# A nanobody interface on a fungal oxidoreductase domain

The surface covered by the binder comprised a helical face, an adjoining stretch of loop and strand, and a nearby leucine-bearing loop. It belonged to an oxidoreductase FAD/NAD(P)-binding domain-containing protein from leotiomyceta, and the binder was a nanobody (VHH). None of these nanobodies was made or assayed; all structures and binding outcomes were computed.

Target sequence: MPIGEEIEIRGPTGDIVYNGNGMFVIEGKQMTFEKVNLVLGGSGITPGYALIARVLLSAGDKTELRVVDANKTEGDILLHESLDEFEKDHGEQLKVTHVLSHPSEKWKGKKGHVNADILKEALFAPGEDTVVFLCGPPTMIQKAVLPALRDWGFTEEKNVFGF

Starting nanobody: EVQLVESGGGLVQTGGSLRLSCTASGSLSSFIVMGWYRQVPGTQYELVAGITSTEGTGYEDSVKGRFTISRDNAKNTLYLQMNSLKPEDTGMYYCAGDSGRRLRLSWGQGTQVTVSS

In silico complex, binder last:
Amino acid sequence: MPIGEEIEIRGPTGDIVYNGNGMFVIEGKQMTFEKVNLVLGGSGITPGYALIARVLLSAGDKTELRVVDANKTEGDILLHESLDEFEKDHGEQLKVTHVLSHPSEKWKGKKGHVNADILKEALFAPGEDTVVFLCGPPTMIQKAVLPALRDWGFTEEKNVFGF
Amino acid sequence: EVQLVESGGGLVQTGGSLRLSCTASGSLSSFIVMGWYRQVPGTQYELVAGITSTEGTGYEDSVKGRFTISRDNAKNTLYLQMNSLKPEDTGMYYCAGDSGRRLRLSWGQGTQVTVSS
Repeated sequence: MPIGEEIEIRGPTGDIVYNGNGMFVIEGKQMTFEKVNLVLGGSGITPGYALIARVLLSAGDKTELRVVDANKTEGDILLHESLDEFEKDHGEQLKVTHVLSHPSEKWKGKKGHVNADILKEALFAPGEDTVVFLCGPPTMIQKAVLPALRDWGFTEEKNVFGF
Repeated sequence: EVQLVESGGGLVQTGGSLRLSCTASGSLSSFIVMGWYRQVPGTQYELVAGITSTEGTGYEDSVKGRFTISRDNAKNTLYLQMNSLKPEDTGMYYCAGDSGRRLRLSWGQGTQVTVSS
């Protein structure tokens, strides 16, 4: 039945299992990342939130998280209060950057669409212990996010995965 | 793999109410987050309402004040109470959940909601 993502141009990342403390199994291969970037949009917030919560609520898990969450308006930021509570309680470990394409005039955060400058400001840079997980609208991922990450030094299927 | 089964959809007139149910084959408490999605054929899935394991909730703007998501861990069931239904609420409604162990949602098969004028 239907799923919340559609990644047709880049090969989909198959099974990704999180075993805690930065330890992932990705397509059967064990990988450990200390710095985890999430680029989320729309309904991608649900599985993104699940990973964030699993990291932050696990005693002893020191994995650092940086999140870019893209939406149209303030009202489209689902689970906004829950994410705010996590940042308040875990501000050393979690930072969330909301990007709105159609914000109100009161909005103080990032405006527009996700681009290279926003990603470089919000996320951990490429490194051996750094990963990016992507979940959101295919157009955003294919046309904006993947090209920017590639130019920045990330490599698909090595340290960038869709989910 | 936990399976999710929706029920409670149907045909209802504008202004009416429905309550959708979603029963899990495993423990509902294993999900860190659950939600209801809807789709009109030919469109993308829309996350309508979400609920966290600590009972934080979120709603899409068009349903705020009309829809209420809740869960009953003792009955292993997630609910969506839909009031003041409008024709634009018509669609296939899916229950989904994520435990945080696999970076993917578990989905149900869907239940049809049709709101007539």

Residues were numbered sequentially along each chain, without an antibody numbering scheme. Each trial edited the working design, the best nanobody so far, and was compared with it.

## The helical face and its margins

In trial 1, p.Val33Glu/p.Gly56Arg produced far weaker predicted binding. Val33 in CDR1 had rested against target Thr46, Tyr49 and Ala50, while Gly56 in CDR2 grazed target Leu79 and Ser82. The variant could not be placed reliably on the target. Burying a carboxylate against that largely nonpolar face was a plausible cost, although either edit could have been responsible.

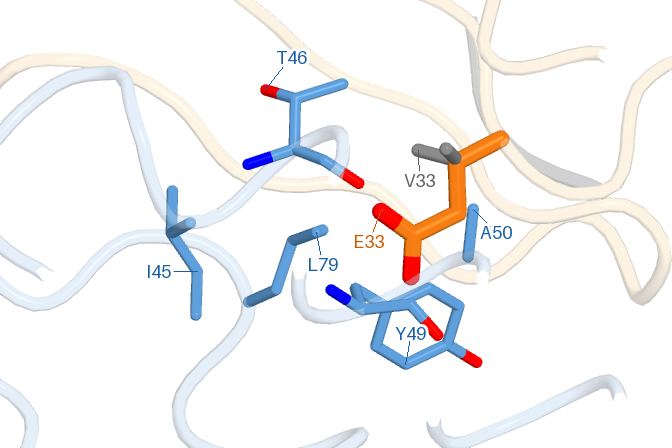
The p.Val33Glu edit, overlaid on the earlier pose near target Thr46, Tyr49 and Ala50, with the old side chain gray, the new one orange and target residues blue. Throughout, dashed lines are the polar contacts of just the one model drawn; the text counts only contacts that most of the models share.

After p.Ile32Val/p.Ser53Phe in trial 2, the binder showed a predicted gain in affinity, and this variant became the working design. The shorter CDR1 side chain at position 32 kept target Ala50 and Ala53 but released Tyr49 and Arg54. In CDR2, Ser53 had made no stable contact, whereas Phe53 reached target Leu57. Binder Ser99 also gained a backbone hydrogen bond to target Arg54, while framework contacts with target Pro2 disappeared. Covering a leucine with an aromatic ring offered a reasonable explanation, but the edits were not separated.

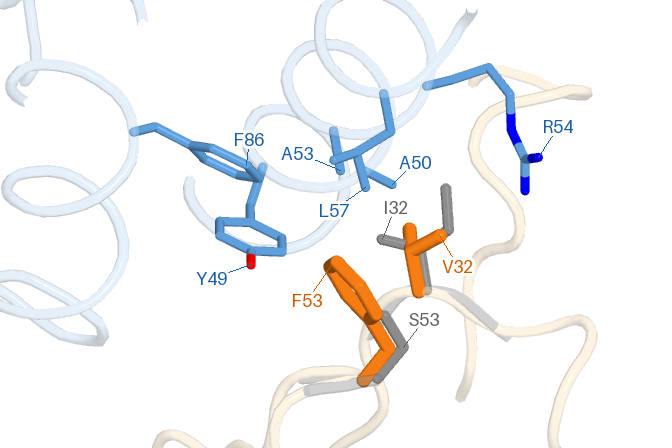
The p.Ile32Val/p.Ser53Phe edits with target Tyr49, Ala50, Ala53, Arg54 and Leu57.

The p.Asp98Tyr/p.Ser99Thr/p.Gly100Arg/p.Arg101Lys variant of trial 3 was predicted to be much less able to bind. These CDR3 edits shifted the pose. Tyr98 added target Thr46 to its contacts, the backbone bond to target Arg54 passed from position 99 to Arg100, and Lys101 lay against target Val17 instead of Arg54. Framework Tyr37 lost its hydrogen bond to target Thr46. The added bulk may have displaced the loop.

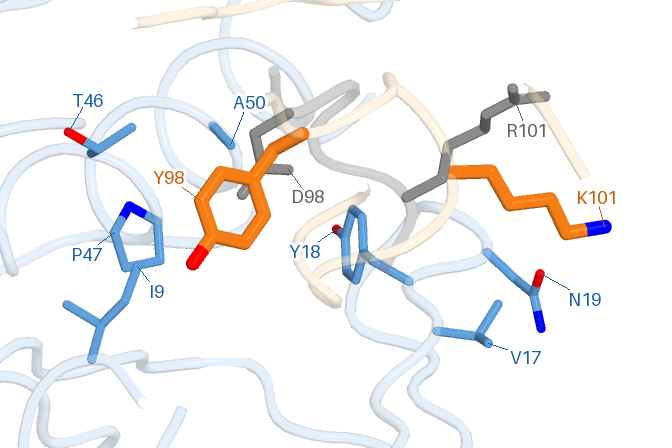
The p.Arg101Lys/p.Asp98Tyr edits with target Val17, Tyr18, Thr46, Pro47 and Ala50.

Trial 4 introduced p.Phe53Leu: predicted binding deteriorated. Unlike the phenylalanine, Leu53 made no lasting contact with target Leu57. Hydrophobicity alone thus seemed insufficient, and the ring's reach probably mattered.

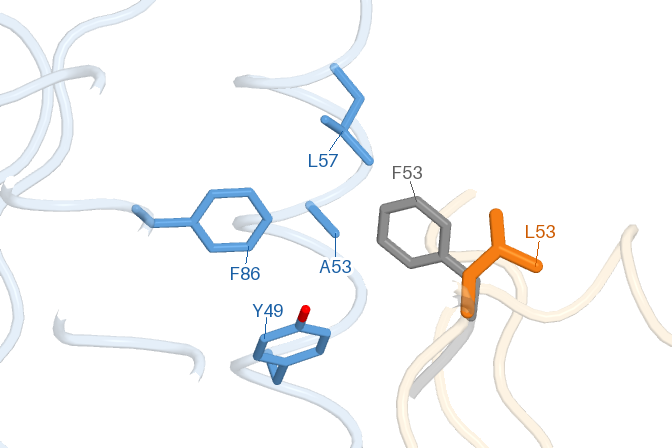
The p.Phe53Leu edit with target Tyr49, Ala53, Leu57 and Phe86.

What p.Gly56Met produced in trial 5 was far weaker predicted binding. The light contact of Gly56 with target Leu79 and Ser82 gave way to a complex that could not be modelled with confidence. A long nonpolar side chain may have suited this polar margin poorly, but no contacts were available to confirm it.

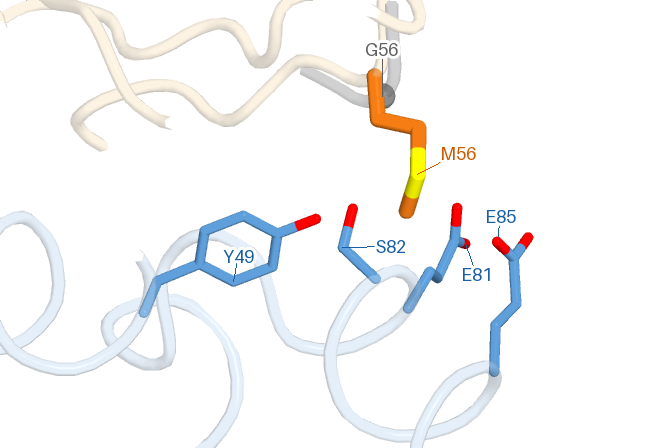
The p.Gly56Met edit, overlaid on the earlier pose near target Glu81, Ser82 and Glu85.

## The Ile16 patch and the Leu79 surface

After p.Gly56Leu/p.Leu103Ile in trial 6, the binder showed a large predicted loss in affinity. Leu103 in CDR3 had nestled among target Ile16, Leu51, Phe133 and Phe163, its backbone hydrogen-bonded to that of Ile16. No dependable binding geometry emerged. Because methionine at position 56 had been so damaging alone, the loss could not be assigned to Ile103.

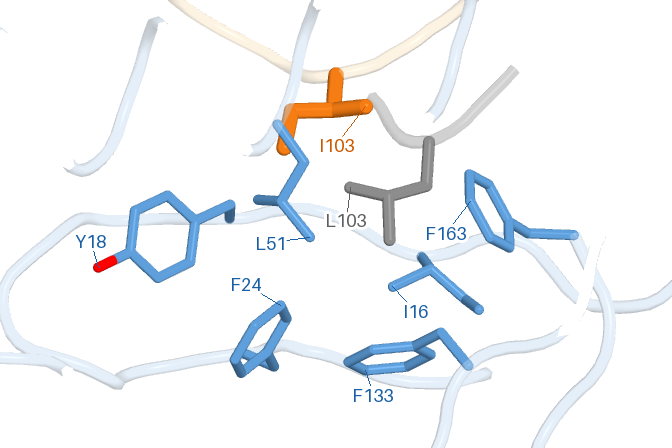
The p.Leu103Ile edit, overlaid on the earlier pose near target Ile16, Leu51, Phe133 and Phe163.

The p.Val33Tyr/p.Leu103Lys variant of trial 7 was expected to bind far less well. The pose moved, and Tyr33 exchanged target Tyr49 and Ala50 for Leu79 while keeping Thr46. Lys103 retained target Ile16 and Phe163, but left Leu51 and Phe133 and bonded to the backbone of Thr13. A long charged side chain turning away from a hydrophobic patch, and a ring crowding the helix, were both plausible liabilities.

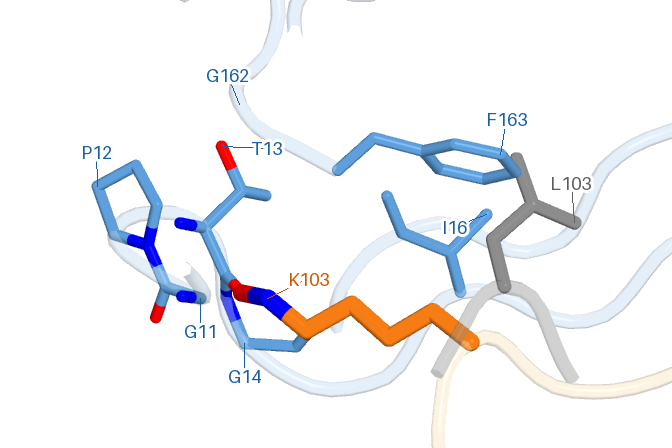
The p.Leu103Lys edit with target Thr13, Ile16 and Phe163.

Trial 8 combined p.Val33Asp/p.Ser99Ala/p.Gly100Ala/p.Arg102Lys: predicted binding deteriorated sharply. The edits touched the binder's helix contact at position 33, its approach to target Arg54, and the salt bridge from Arg102 to target Asp15. The variant's placement was too uncertain to interpret. As in trial 1, an acid at position 33 was a suspect, though an unproven one.

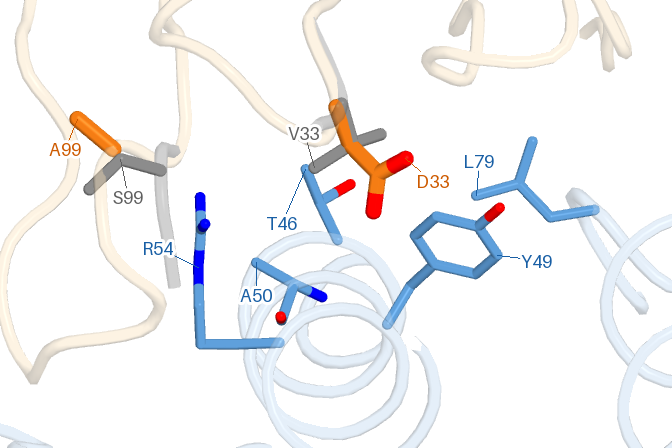
The p.Val33Asp/p.Ser99Ala edits, overlaid on the earlier pose near target Thr46, Tyr49, Ala50 and Arg54.

In trial 9, p.Val33Trp/p.Gly50Ile gave weaker predicted binding. Trp33 kept the valine's partners and added a hydrogen bond to the backbone of target Thr46. In CDR2, where Gly50 had only brushed target Leu79, Ile50 pressed against both Leu79 and Thr46. However, framework Tyr37, Leu47 and Asp61 lost their contacts with target Thr46, Leu78 and Gly75, respectively. Enlarging both residues may have wedged the framework away.

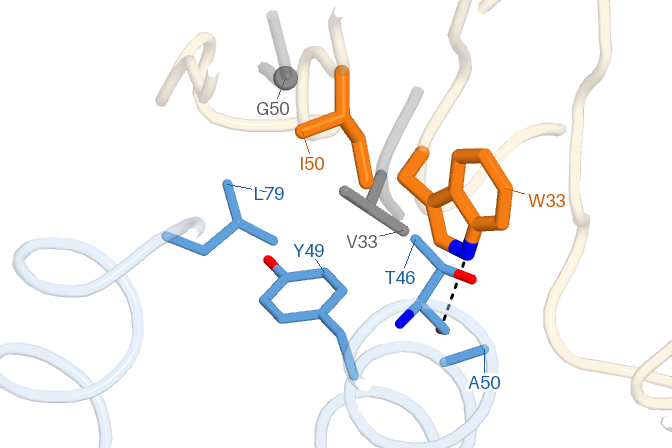
The p.Val33Trp/p.Gly50Ile edits with target Thr46, Tyr49, Ala50 and Leu79.

After p.Gly58Leu in trial 10, predicted affinity fell far below that of the working design. The new CDR2 leucine lay against target Leu78 and Leu79, which glycine had scarcely reached. Yet binder Val33 lost target Ala50, and the framework again lost target Leu78 and Gly75. Glycine probably allowed a close approach that was worth more than the added hydrophobic contact.

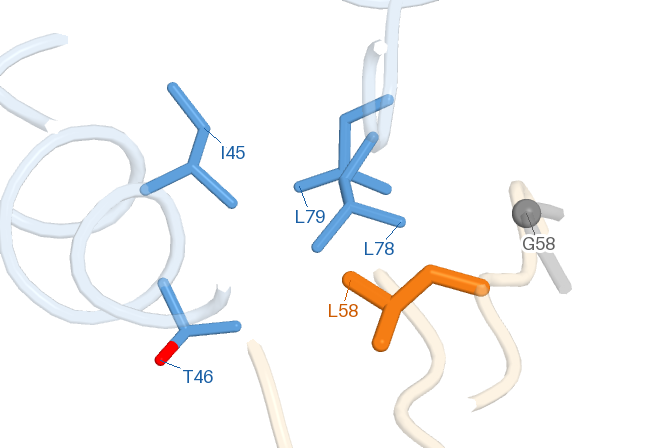
The p.Gly58Leu edit with target Thr46, Leu78 and Leu79.

The p.Leu103Tyr variant of trial 11 was predicted to be much less able to bind. Tyr103 kept target Ile16, Leu51 and Phe163 and reached Tyr18 and Ala50, but it lost Phe133 and the backbone pairing with Ile16. This isolated edit suggested that the ring was too large to fit while the main chains stayed paired.

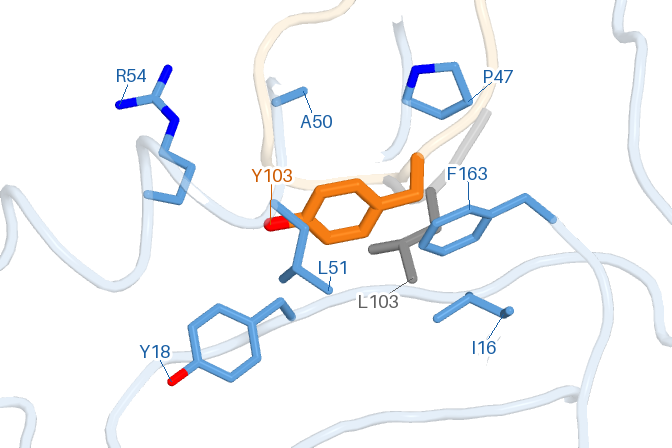
The p.Leu103Tyr edit with target Ile16, Tyr18, Ala50, Leu51 and Phe163.

Trial 12 brought together p.Asp98Glu/p.Gly100Ser/p.Leu103Trp/p.Arg104Met: predicted binding deteriorated greatly. Binder Asp98 had touched target Pro47 and Ala50, while Gly100 and Arg104 had little direct contact. No credible complex was obtained. Tryptophan may have overfilled the site as tyrosine appeared to, but the accompanying edits prevented attribution.

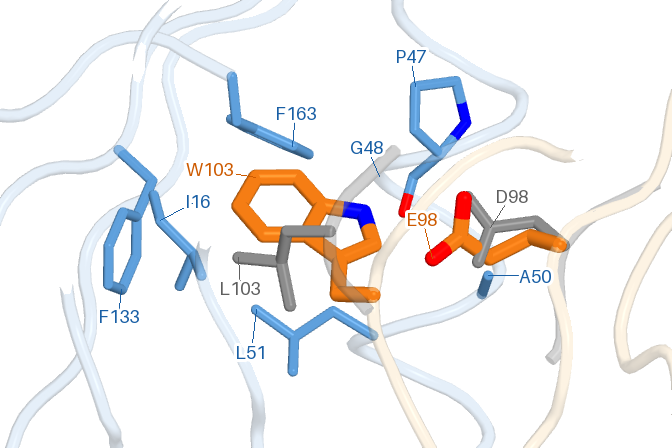
The p.Leu103Trp/p.Asp98Glu edits, overlaid on the earlier pose near target Ile16, Pro47, Leu51 and Phe133.

## The CDR2 and CDR3 contacts

What p.Thr52Asp/p.Asp98Glu/p.Ser99Leu/p.Gly100Arg produced in trial 13 was far weaker predicted binding. Thr52 in CDR2 had sat against target Tyr49 and Leu79, an unpromising environment for a charge, and Gly100 had lain near target Arg54, which an arginine might repel. With the variant's position on the target unresolved, both explanations remained conjecture.

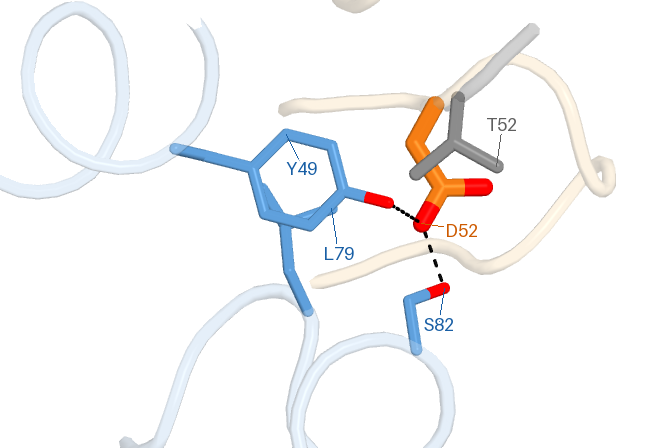
The p.Thr52Asp edit with target Tyr49, Leu79 and Ser82.

After p.Phe53Ile/p.Gly56Lys/p.Ser99Arg/p.Arg102Tyr in trial 14, the binder showed a large predicted loss in affinity. Lys56 formed salt bridges with target Glu81 and Glu85, but the pose shifted. Ile53 only skimmed target Leu57, Arg99 lost the bond to target Arg54, and Tyr102 gave up the salt bridge to target Asp15. Binder Leu103 also came unpaired from target Ile16. The new charge pairs apparently could not offset these losses.

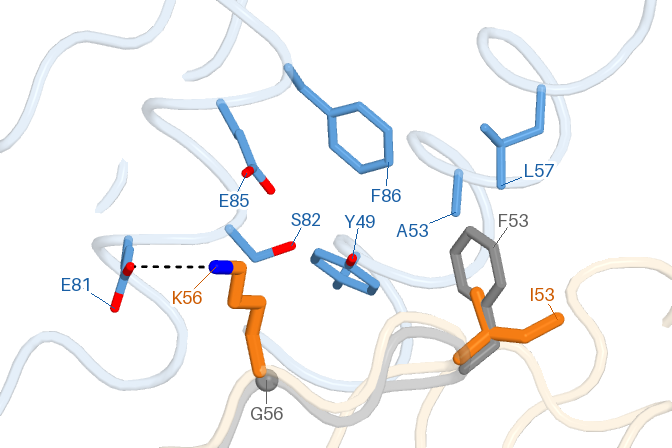
The p.Gly56Lys/p.Phe53Ile edits with target Leu57, Glu81, Ser82 and Glu85.

The p.Gly50Leu variant of trial 15 was predicted to be better able to bind and became the working design. Where glycine had left space, Leu50 met target Thr46, Leu78 and Leu79 without costing contacts elsewhere. It appeared to fill a hydrophobic gap. The loss in trial 9 might therefore have reflected Trp33 or the different branching of isoleucine.

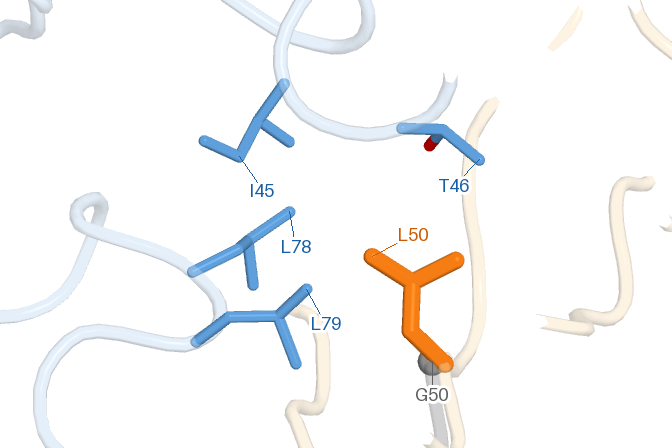
The p.Gly50Leu edit with target Thr46, Leu78 and Leu79.

Trial 16 introduced p.Tyr59Ile/p.Asp98Asn/p.Arg101Glu/p.Leu103Thr: predicted binding improved, and these edits were carried forward. Arg101 had faced the like charge of target Arg54, whereas Glu101 formed a salt bridge with it and kept the backbone bond to target Tyr18. Thr103 relinquished target Leu51 and Phe133 but retained Phe163 and the Ile16 pairing, adding hydrogen bonds to Asp15 and the Ile16 backbone.

Ile59 in CDR2 still just grazed target Leu78, and Asn98 still touched target Ala50. Binder Val33 lost target Thr46, and Ser99 lost its bond to target Arg54. Charge complementarity and the added hydrogen bonds were the likeliest benefits, although neither was isolated.

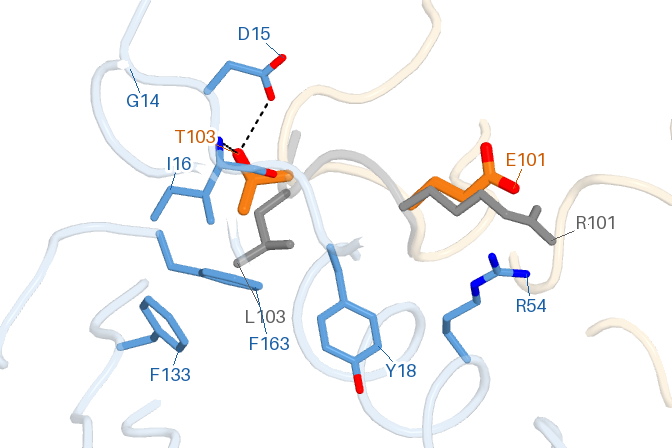
The p.Leu103Thr/p.Arg101Glu edits with target Asp15, Ile16, Tyr18, Arg54 and Phe163.

In trial 17, p.Gly56Asp left predicted binding essentially unaltered and was not retained. Asp56 hydrogen-bonded to target Ser82 but approached the like charge of Glu85, effects that may have cancelled. Binder Lys64 also gained a bond to the backbone of target Gly75. Position 56 could thus accept a short polar side chain, at least in this working design.

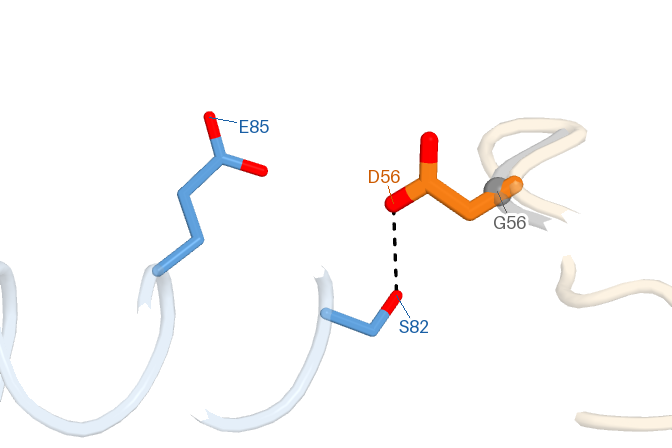
The p.Gly56Asp edit with target Ser82 and Glu85.

After p.Ile59Arg/p.Glu101Met in trial 18, the binder showed a predicted loss in affinity. Met101 preserved the backbone bond to target Tyr18 and still lay against Arg54, but could not form the salt bridge. Arg59 remained marginal, and binder Leu50 lost target Leu78. The result supported a role for the charge at position 101 without excluding an effect of Arg59.

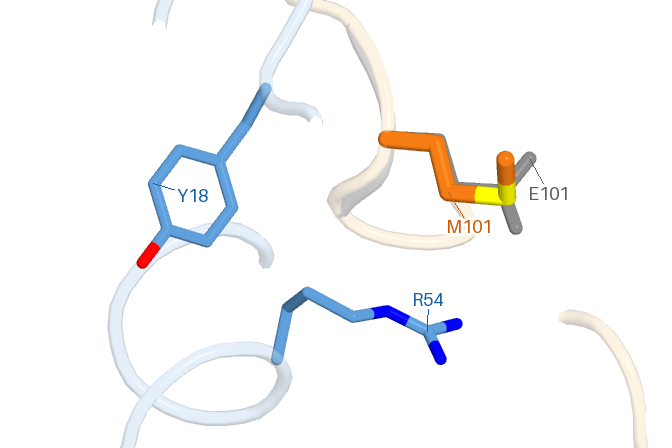
The p.Glu101Met edit with target Tyr18 and Arg54.

## The interface as a whole

The best design came from trial 16 and carried p.Ile32Val/p.Gly50Leu/p.Ser53Phe/p.Tyr59Ile/p.Asp98Asn/p.Arg101Glu/p.Leu103Thr. It was predicted to bind far better than the starting nanobody, with a confidently modelled interface.

Final nanobody: EVQLVESGGGLVQTGGSLRLSCTASGSLSSFVVMGWYRQVPGTQYELVALITFTEGTGIEDSVKGRFTISRDNAKNTLYLQMNSLKPEDTGMYYCAGNSGERTRLSWGQGTQVTVSS

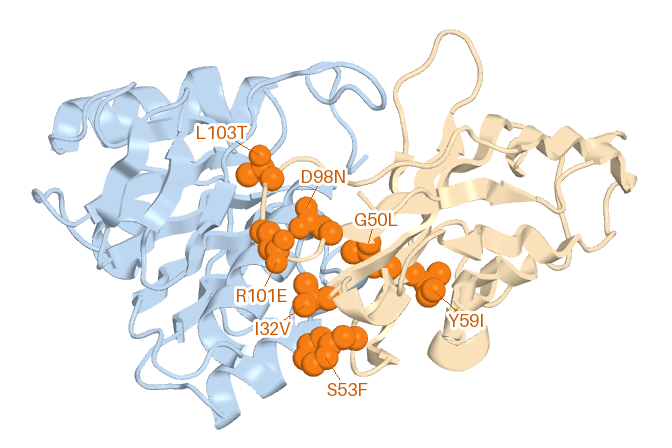
The whole final complex, with the target pale blue, the binder pale orange and side chains that differ from the start as orange spheres.

The predictions favored fitted hydrophobic contacts across the helical face and leucine loop. Compact valines at binder positions 32 and 33 covered target Tyr49, Ala50 and Ala53, with Thr52 alongside. Leu50 filled the space by target Thr46, Leu78 and Leu79, and an aromatic ring at position 53 reached target Leu57 and Phe86. Framework Tyr37 and Leu47 supported this arrangement at target Thr46 and Leu78.

In CDR3, they favored backbone pairing with target Ile16 and Tyr18, an acid at position 101 opposite target Arg54, and Arg102 opposite target Asp15. Position 103 accommodated leucine or hydrogen-bonding threonine, both of which preserved the pairing.

The predictions argued against large rings at position 103, long or hydrophobic side chains at 56, and bulk at 58. Less certainly, since these edits never came alone, they disfavored acids or aromatics at 33 and larger residues at 100. Added contacts generally brought no predicted benefit when they displaced the framework or unpaired CDR3 from the target.